Substitutions in a minibinder directed at a bacterial DUF429 domain-containing protein

The starting design is a helical minibinder of 64 residues that cannot be placed with confidence on its target, a DUF429 domain-containing protein from bacteria. All structures and binding effects described here are computed predictions, not measurements.

Target sequence, which may be one domain of the protein: MSQLSLLRVAGVDVGGRRKGFHAAVIEGRSLLRGPVPLRSVGSAIEWLLEYRPLLVAVDAPIELGPRACERDLARTICGLYYTPAAVEGPFYEWMRHGLELYAALRHAGLRAVECFPTATWTRLAGPRGSRRRAGWSAAALSRLRVRSVPSRIGQDGRDAIGAAYTAWLHVSGRTESFGSIVVPRR

Starting binder sequence: SVVERWRSLDLAEMSPSELFELLREVRRAMVDEGLTDELFEAQDAVIAQLANKDYFDEARRGPR

Predicted structure:
């Protein structure tokens, strides 16, 4: 009897303070909840605790840089904004917001891993090339055949589902890691 | 190499499109040359200029 259909996992797409987070819960091959916007770390934790996911995959650096794994990932899968040793100023607000989320997840007893939905989409659908990210990632998500995905979702919601799917692959033993960054296995 | 060149550029006079191309060049150099302090300084300088032009306000949707 397979236990994979009972595994509940979550994914979180991270934005700055204005955008907040987007989160999704997958159980088995079904989107159980979300994607939903969550404006603060506190509301994100409260929402996630309602569903008690086995694992939360977070689309943000889990640690400050420099990180050799980002260079390795960029050589292997796709480019990214490299994480510096200090995350100052308005551009890096989303990285600081992500670090706060990781701390709160740890305090709440929720297990978390770092994911990178762009790398997930690249591994599942091939390089984006010149395609628009929305169309490319939507096609990739459609091919996963996750049940109950709404017909119209924004990019942040799609990336939250991509993060949740990465978590599902991880608990299923079908990922590999570039340092802390969990991606689908080839 | 972008590491030798970027300091001579007048970033404030560059368009957002030109700044993004420079940023791409910096990120490629990080792959090719390593994660050096000079390349992180270049990345931060280009990013700061894009932020000064309010380019990143909408783009902070989590570019990863």

Every substitution is in the binder. Each variant is built from, and compared with, the best design so far, called the template.

(1) A51->H, in helix 3, is predicted to make the binder bind more tightly. Because the starting design has no reliable placement, no contacts can be assigned to the alanine. The variant does take up a defined position, with H51 resting against P90 in a target loop. A histidine ring reaches farther than a methyl group and offers a flat face to a proline, which may help anchor this part of the helix. The variant becomes the template.

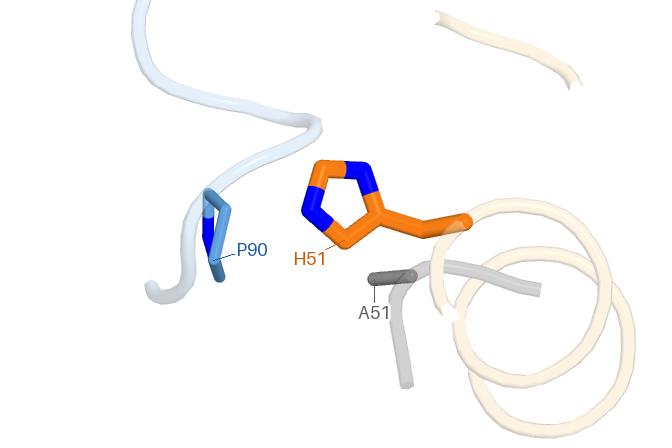
Binder A51->H beside target P90, with the old side chain in gray, the new one in orange and the target in blue. Here and below, any dashes link polar atoms that lie close in one sampled model; the description keeps to bonds found in a majority of the models.

(2) L23->F in helix 2, combined with L35->M in the loop that follows, is expected to hurt binding greatly. In the template, L23 lies against target Y81, and L35 nestles among target P66, R71 and Y82. The variant has no dependable placement. Both replacements are hydrophobic, so the trouble may be one of shape, since phenylalanine is bulkier than leucine and methionine is longer and more flexible. Their effects cannot be separated, and neither is kept.

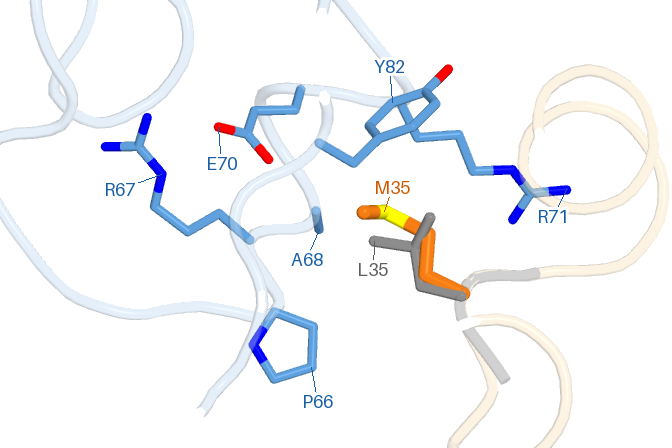
Binder L35->M among target P66, R67, R71 and Y82.

(3) With E58->A in helix 4, the binder is predicted to bind more weakly. The glutamate only grazes target R18, yet without it the binder's position becomes uncertain. A longer-range attraction between opposite charges may be lost, but so faint a contact does not readily explain the result. The template retains E58.

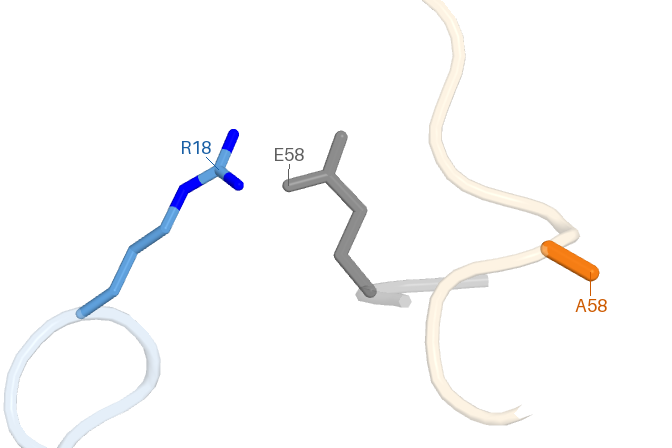
Binder E58->A near target R18, with the variant superimposed on the template's pose.

(4) The variant carrying F20->H in helix 2 and R64->I at the C-terminus is predicted to bind much more weakly. In the template, F20 only brushes target Y81. R64 is far more engaged, lying along target A60, P61, W94 and F116 and forming a salt bridge with target E114, although the like charge of target R67 is close by. The variant cannot be positioned reliably. Isoleucine has neither the reach nor the charge of arginine, which makes it a plausible cause, but the histidine may also contribute. Both are discarded.

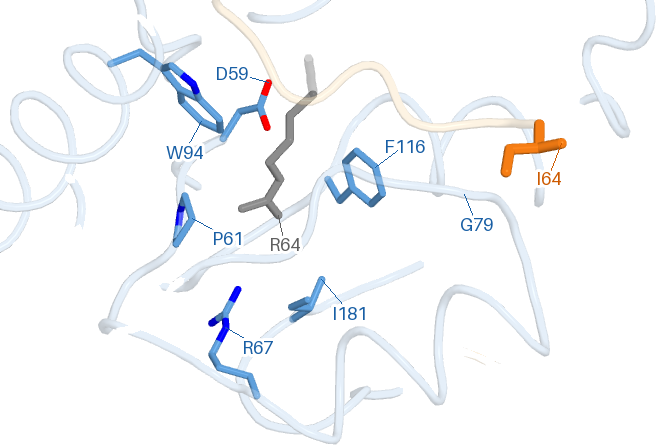
Binder R64->I overlaid on the template's pose, near target D59, P61, R67, W94 and F116.

(5) V31->A, in helix 2, is expected to help. The valine leans on target R75, while its backbone hydrogen-bonds to target R71 and R75. With alanine, only the backbone bond to R71 remains, and the backbone of neighbouring binder D32 gains a bond to the same arginine. Alanine suits a helix better than β-branched valine does, and its small size may let the end of helix 2 settle against target R71. A31 joins H51 in the template.

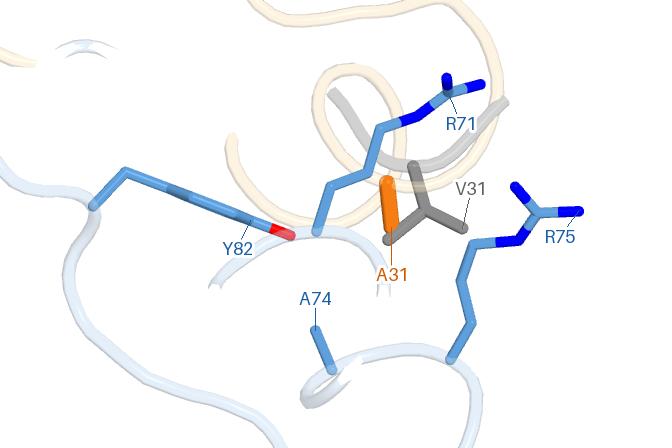
Binder V31->A with target R71, A74, R75 and Y82.

(6) Together, F40->L and Q43->G in helix 3 are expected to hurt severely. In the template, F40 covers target P66, Y82, T83 and P84, and Q43 hydrogen-bonds to the backbone of target Y82 and to target Y92. No trustworthy arrangement emerges for the variant. Leucine offers less flat surface to this patch of proline and tyrosine rings, while glycine removes the hydrogen-bonding amide and tends to loosen a helix. Either could account for the loss, and the template is unchanged.

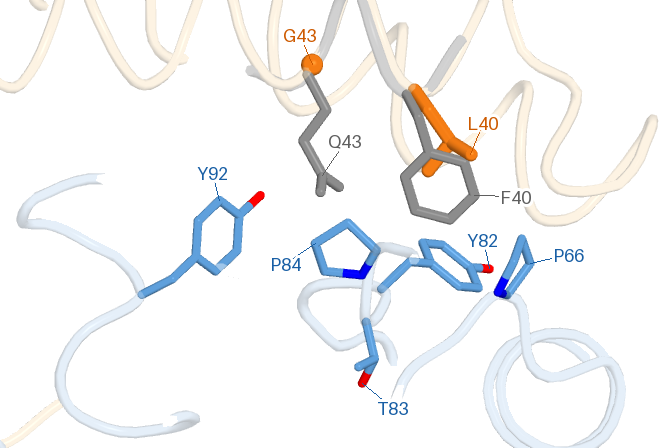
Binder F40->L and Q43->G, placed on the template's pose, with target P66, Y82, T83, P84 and Y92.

(7) R27->N, in helix 2, gives a binder that is predicted to bind more weakly. The arginine hydrogen-bonds to the backbone of target L80 and lies against target Y81 and Y82. Asparagine preserves the hydrogen bond but loses both tyrosines, and the binder shifts on the target. This suggests that the long arginine side chain is useful for its packing as well as its polar tip. R27 stays.

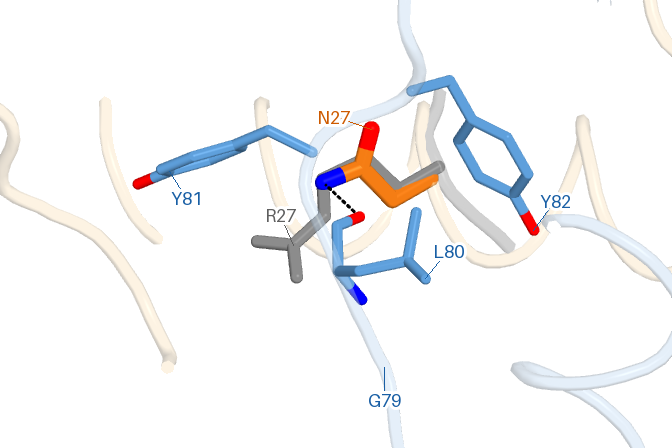
Binder R27->N next to target G79, L80, Y81 and Y82.

(8) Much weaker binding is predicted for R64->D, at the end of the C-terminal loop. In the current template, the arginine forms salt bridges with target D59 and E114 and touches target A60, P61, W94 and F116, with target R67 still nearby. The aspartate variant has no well-defined placement. A short, negative side chain probably cannot occupy a site between acidic residues, at least with the tail arranged as it is here. The template keeps its arginine.

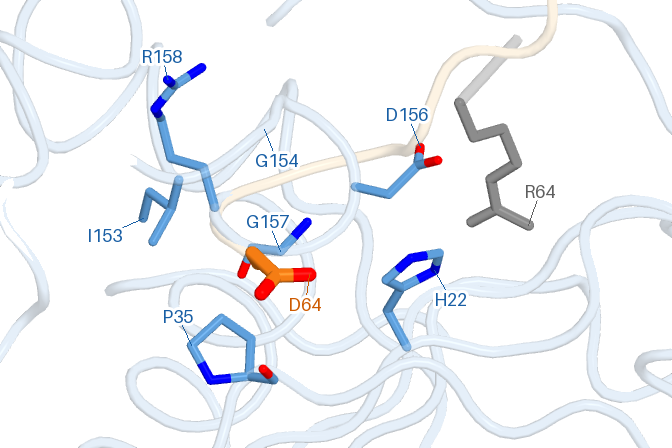
Binder R64->D superimposed on the template's pose, with target H22, P35, I153, D156 and R158 among the residues drawn.

(9) E33->A, at the end of helix 2, leaves predicted binding about the same. Glutamate and alanine alike make only glancing contact with target R71. Elsewhere, binder R64 loses its contact with target P61, at no evident cost. Although the glutamate is near an arginine, its charge appears to add little at this edge of the interface. The substitution is not carried forward.

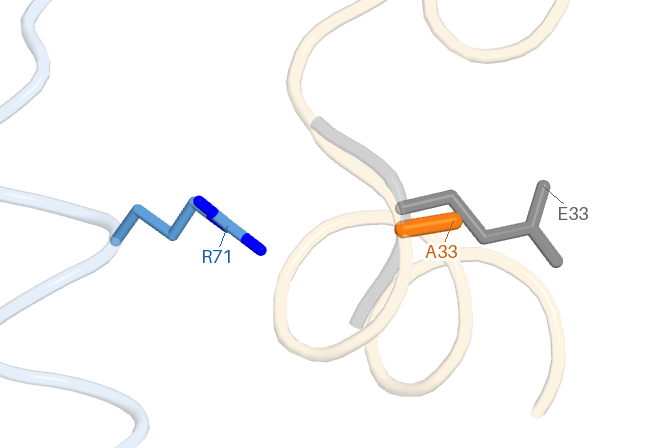
Binder E33->A beside target R71.

(10) D44->W, in helix 3, is expected to hurt binding substantially. The aspartate hydrogen-bonds to target Y92, whereas the tryptophan variant finds no convincing position. A carboxylate is a good acceptor for a tyrosine hydroxyl. Tryptophan cannot take that role, and its large ring system may also crowd the target loop. D44 is retained.

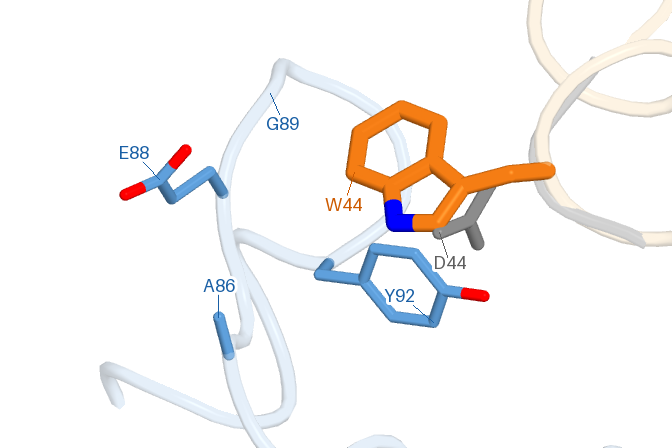
Binder D44->W overlaid on the template's pose, near target A86, E88, G89 and Y92.

(11) With G34->S and L35->F, adjacent in the loop between helices 2 and 3, the binder is predicted to bind far more weakly. In the template, G34 just reaches target R71, and L35 fits against target P66, R71 and Y82. The variant's placement is unreliable. Glycine at the end of a helix often adopts backbone angles that are costly for other residues, so serine may distort the turn, or phenylalanine may be too large for the leucine's site. The pair does not distinguish these explanations, and neither substitution is kept.

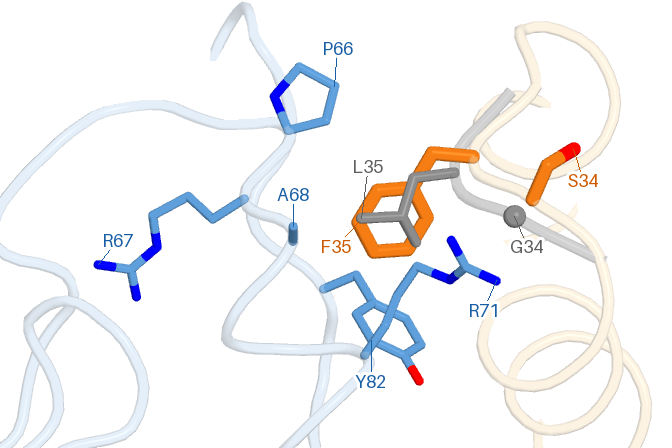
Binder G34->S and L35->F with target P66, R67, A68, R71 and Y82.

(12) Pairing L35->M in that loop with I47->N in helix 3 is expected to hurt greatly. Before the change, L35 sits among target P66, R71 and Y82, and I47 presses on target F91. Afterwards, the complex is too uncertain for contacts to be assigned. Asparagine would put a polar amide against a phenyl ring, which is a poor match. Methionine at position 35 is shared with variant 2, but a second substitution accompanies it in both cases, so its own effect is unknown. The template stands.

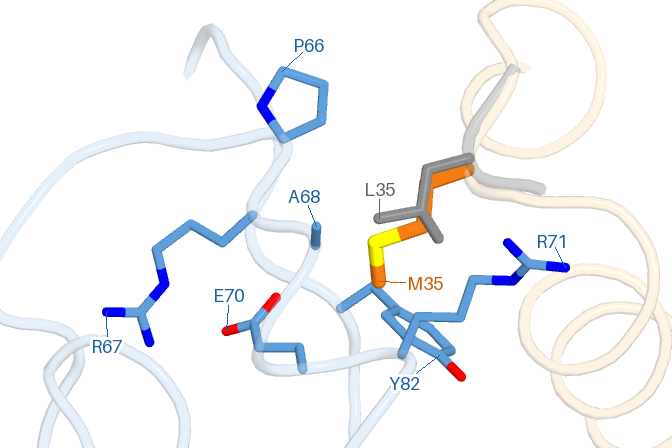
Binder L35->M, placed on the template's pose, near target P66, R67, R71 and Y82.

(13) The combination of R27->Y in helix 2 and D44->E in helix 3 is predicted to bind much more weakly. In the template, R27 bonds to the backbone of target L80 and lies on target Y81 and Y82, while D44 bonds to target Y92. The variant does not settle into a reliable position. Tyrosine replaces a flexible cation with a rigid neutral ring, and glutamate keeps the aspartate's charge but carries it one methylene farther out. Either might spoil the geometry of a hydrogen bond. Both are dropped.

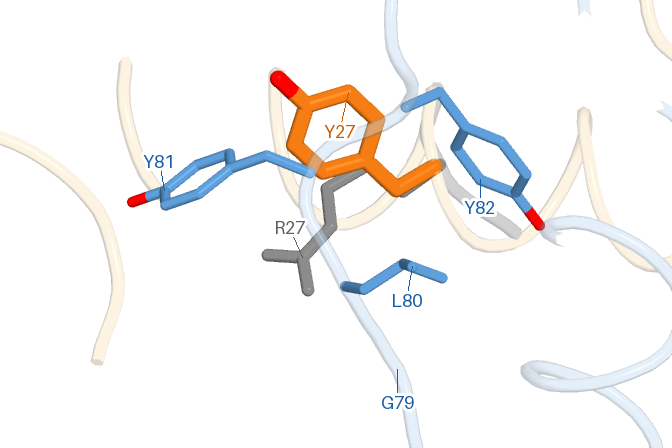
Binder R27->Y alongside target G79, L80, Y81 and Y82.

(14) With I47->A in helix 3 and G62->P in the C-terminal loop, the binder is predicted to bind much more tightly. I47 touches only target F91, but the smaller A47 touches both target Y81 and F91. G62 has no consistent partner, whereas P62 rests on target F91 and W94. Nearby, binder Q43 gains packing against target Y81 and Y82, and binder H51 reaches target F91. In exchange, Q43 gives up its hydrogen bond to target Y92, and binder R27 leaves target Y81. Alanine may let helix 3 approach the aromatic surface more closely, and proline may stiffen the tail while adding nonpolar contact. The gain belongs to the pair, and both enter the template.

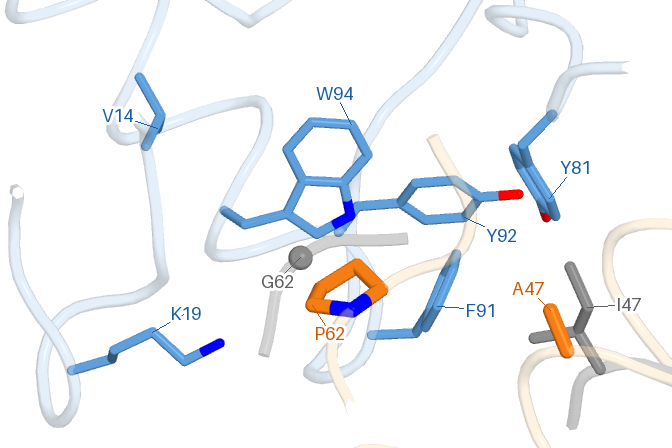
Binder I47->A and G62->P with target Y81, F91, Y92 and W94.

(15) R61->Y and R64->D, both in the C-terminal loop, are together expected to help. In the template, R61 forms salt bridges with target D13, D156 and D159 but lies close to the positive charges of target K19 and R133. Y61 instead hydrogen-bonds to target D59 and lies against target R133. R64 contacts target A60, P61, W94 and F116, pairs with target E114 and bonds to the backbone of target C115, whereas D64 merely skims target G79 and G129. The binder shifts, bringing its F56 onto target W94, its A59 onto target F91 and its D57 into a salt bridge with target K19. Helix 2 loses the packing of L23 on target Y81 and of R27 on target L80, along with the D32 backbone bond to target R71. R64->D alone is expected to hurt greatly in variant 8, so its effect seems to depend on context. Y61, the intervening A47 and P62, or all of them may support an arrangement that no longer needs the terminal arginine. Both substitutions are carried forward.

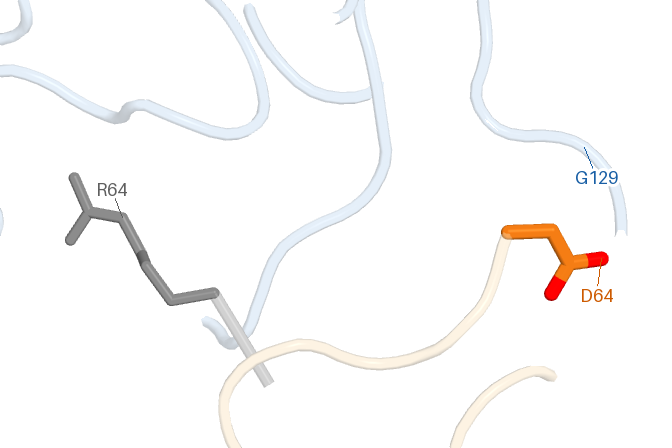
Binder R64->D near target G129, with the previous binder superimposed on the new pose.

(16) D10->N, in the loop after helix 1, makes no appreciable difference to predicted binding. Neither aspartate nor asparagine has a persistent contact with the target, so the charge at this position probably matters little to the interface. The template keeps D10.

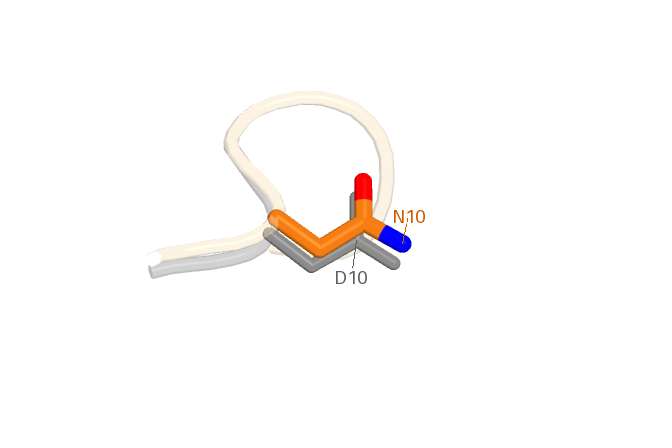
Binder D10->N, with no target residue near enough to be drawn.

(17) E58->D, in helix 4, is predicted to make the binder bind far more weakly. The glutamate has no stable contact with the target, while the aspartate forms a salt bridge with target K19, so the contacts do not explain the loss. Aspartate is a poorer helix former, and it might compete with binder D57 for the same lysine. Helix preference cannot be a general explanation at this position, however, because alanine is also expected to hurt in variant 3. E58 remains.

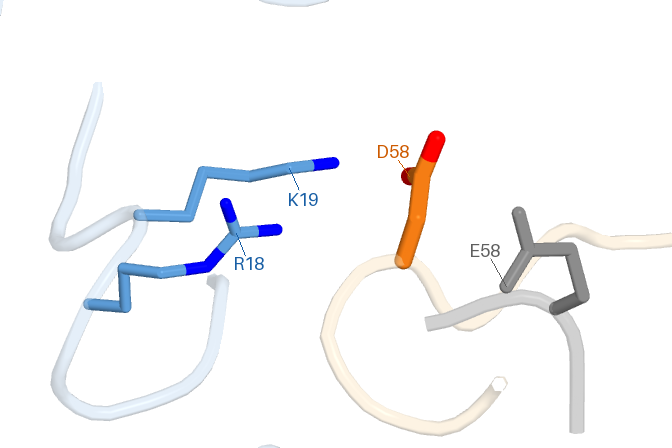
Binder E58->D with target R18 and K19, the previous binder being overlaid on the new pose.

(18) D44->T, in helix 3, is expected to hurt severely. In the template, the aspartate both hydrogen-bonds to and rests against target Y92. With threonine, the binder can no longer be located with confidence. Threonine is polar, but it is uncharged and β-branched. Taken with the tryptophan variant, and less directly with the paired glutamate variant, this suggests that the site needs a carboxylate at the reach of aspartate. The substitution is not adopted.

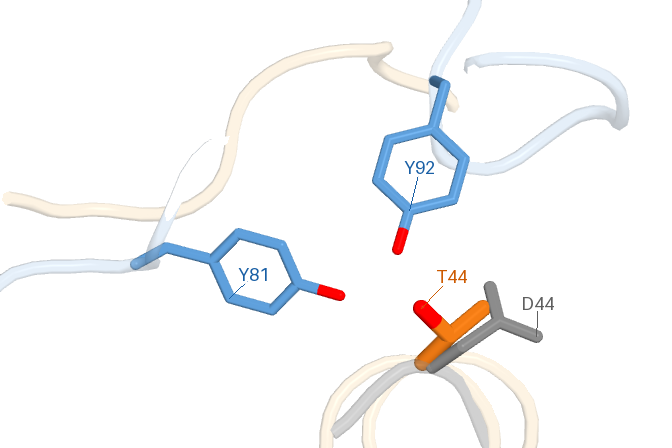
Binder D44->T, placed on the template's pose, beside target Y81 and Y92.

The best design overall is variant 15, which carries V31->A, I47->A, A51->H, R61->Y, G62->P and R64->D. It is predicted to bind much more tightly than the starting design, and its interface is modelled with confidence.

Final binder sequence: SVVERWRSLDLAEMSPSELFELLREVRRAMADEGLTDELFEAQDAVAAQLHNKDYFDEARYPPD

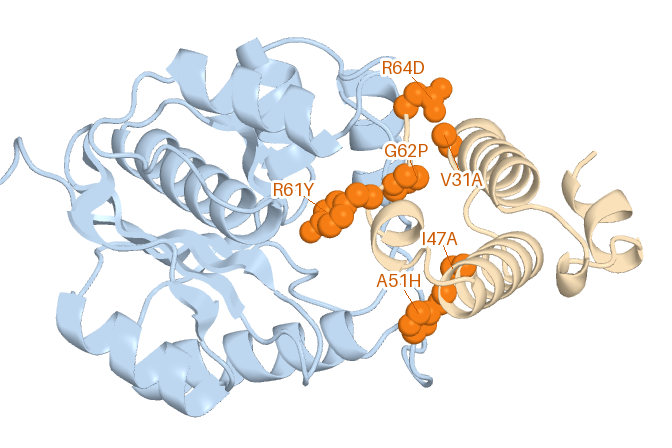
The whole final complex, with the target in pale blue, the binder in pale orange and the side chains that differ from the start as orange spheres.

The predictions favor a binder that covers the target's aromatic and proline residues and secures that packing with hydrogen bonds. Around target P66 and Y82, they favor a long arginine at binder position 27, leucine at 35 and phenylalanine at 40, with glutamine at 43 bonding to the target backbone. The evidence for the last three comes only from contacts and paired substitutions. A small alanine suits position 31, where the binder backbone meets target R71 and R75. Facing target P90, F91 and Y92, helix 3 does best with aspartate at 44, a histidine ring at 51 and, in company with P62, alanine at 47.

Toward the C-terminus, the favored design places F56, A59 and R60 against target F91 or W94, with R60 also bonding to the backbone of target V14 and D59, and pairs D57 with target K19. Binder Y61 bonds to target D59 and lies on target R133, while binder P62 ends up against target L80.

The predictions argue against replacing binder D44, shortening R27, or changing E58 to alanine or aspartate, even though that glutamate makes little contact. They also disfavor the paired substitutions that disturb the G34–L35 turn or F40 and Q43, and the removal of R64 alone while it anchors the tail among acidic target residues. The substitutions tried at binder positions 10 and 33 are expected to matter little.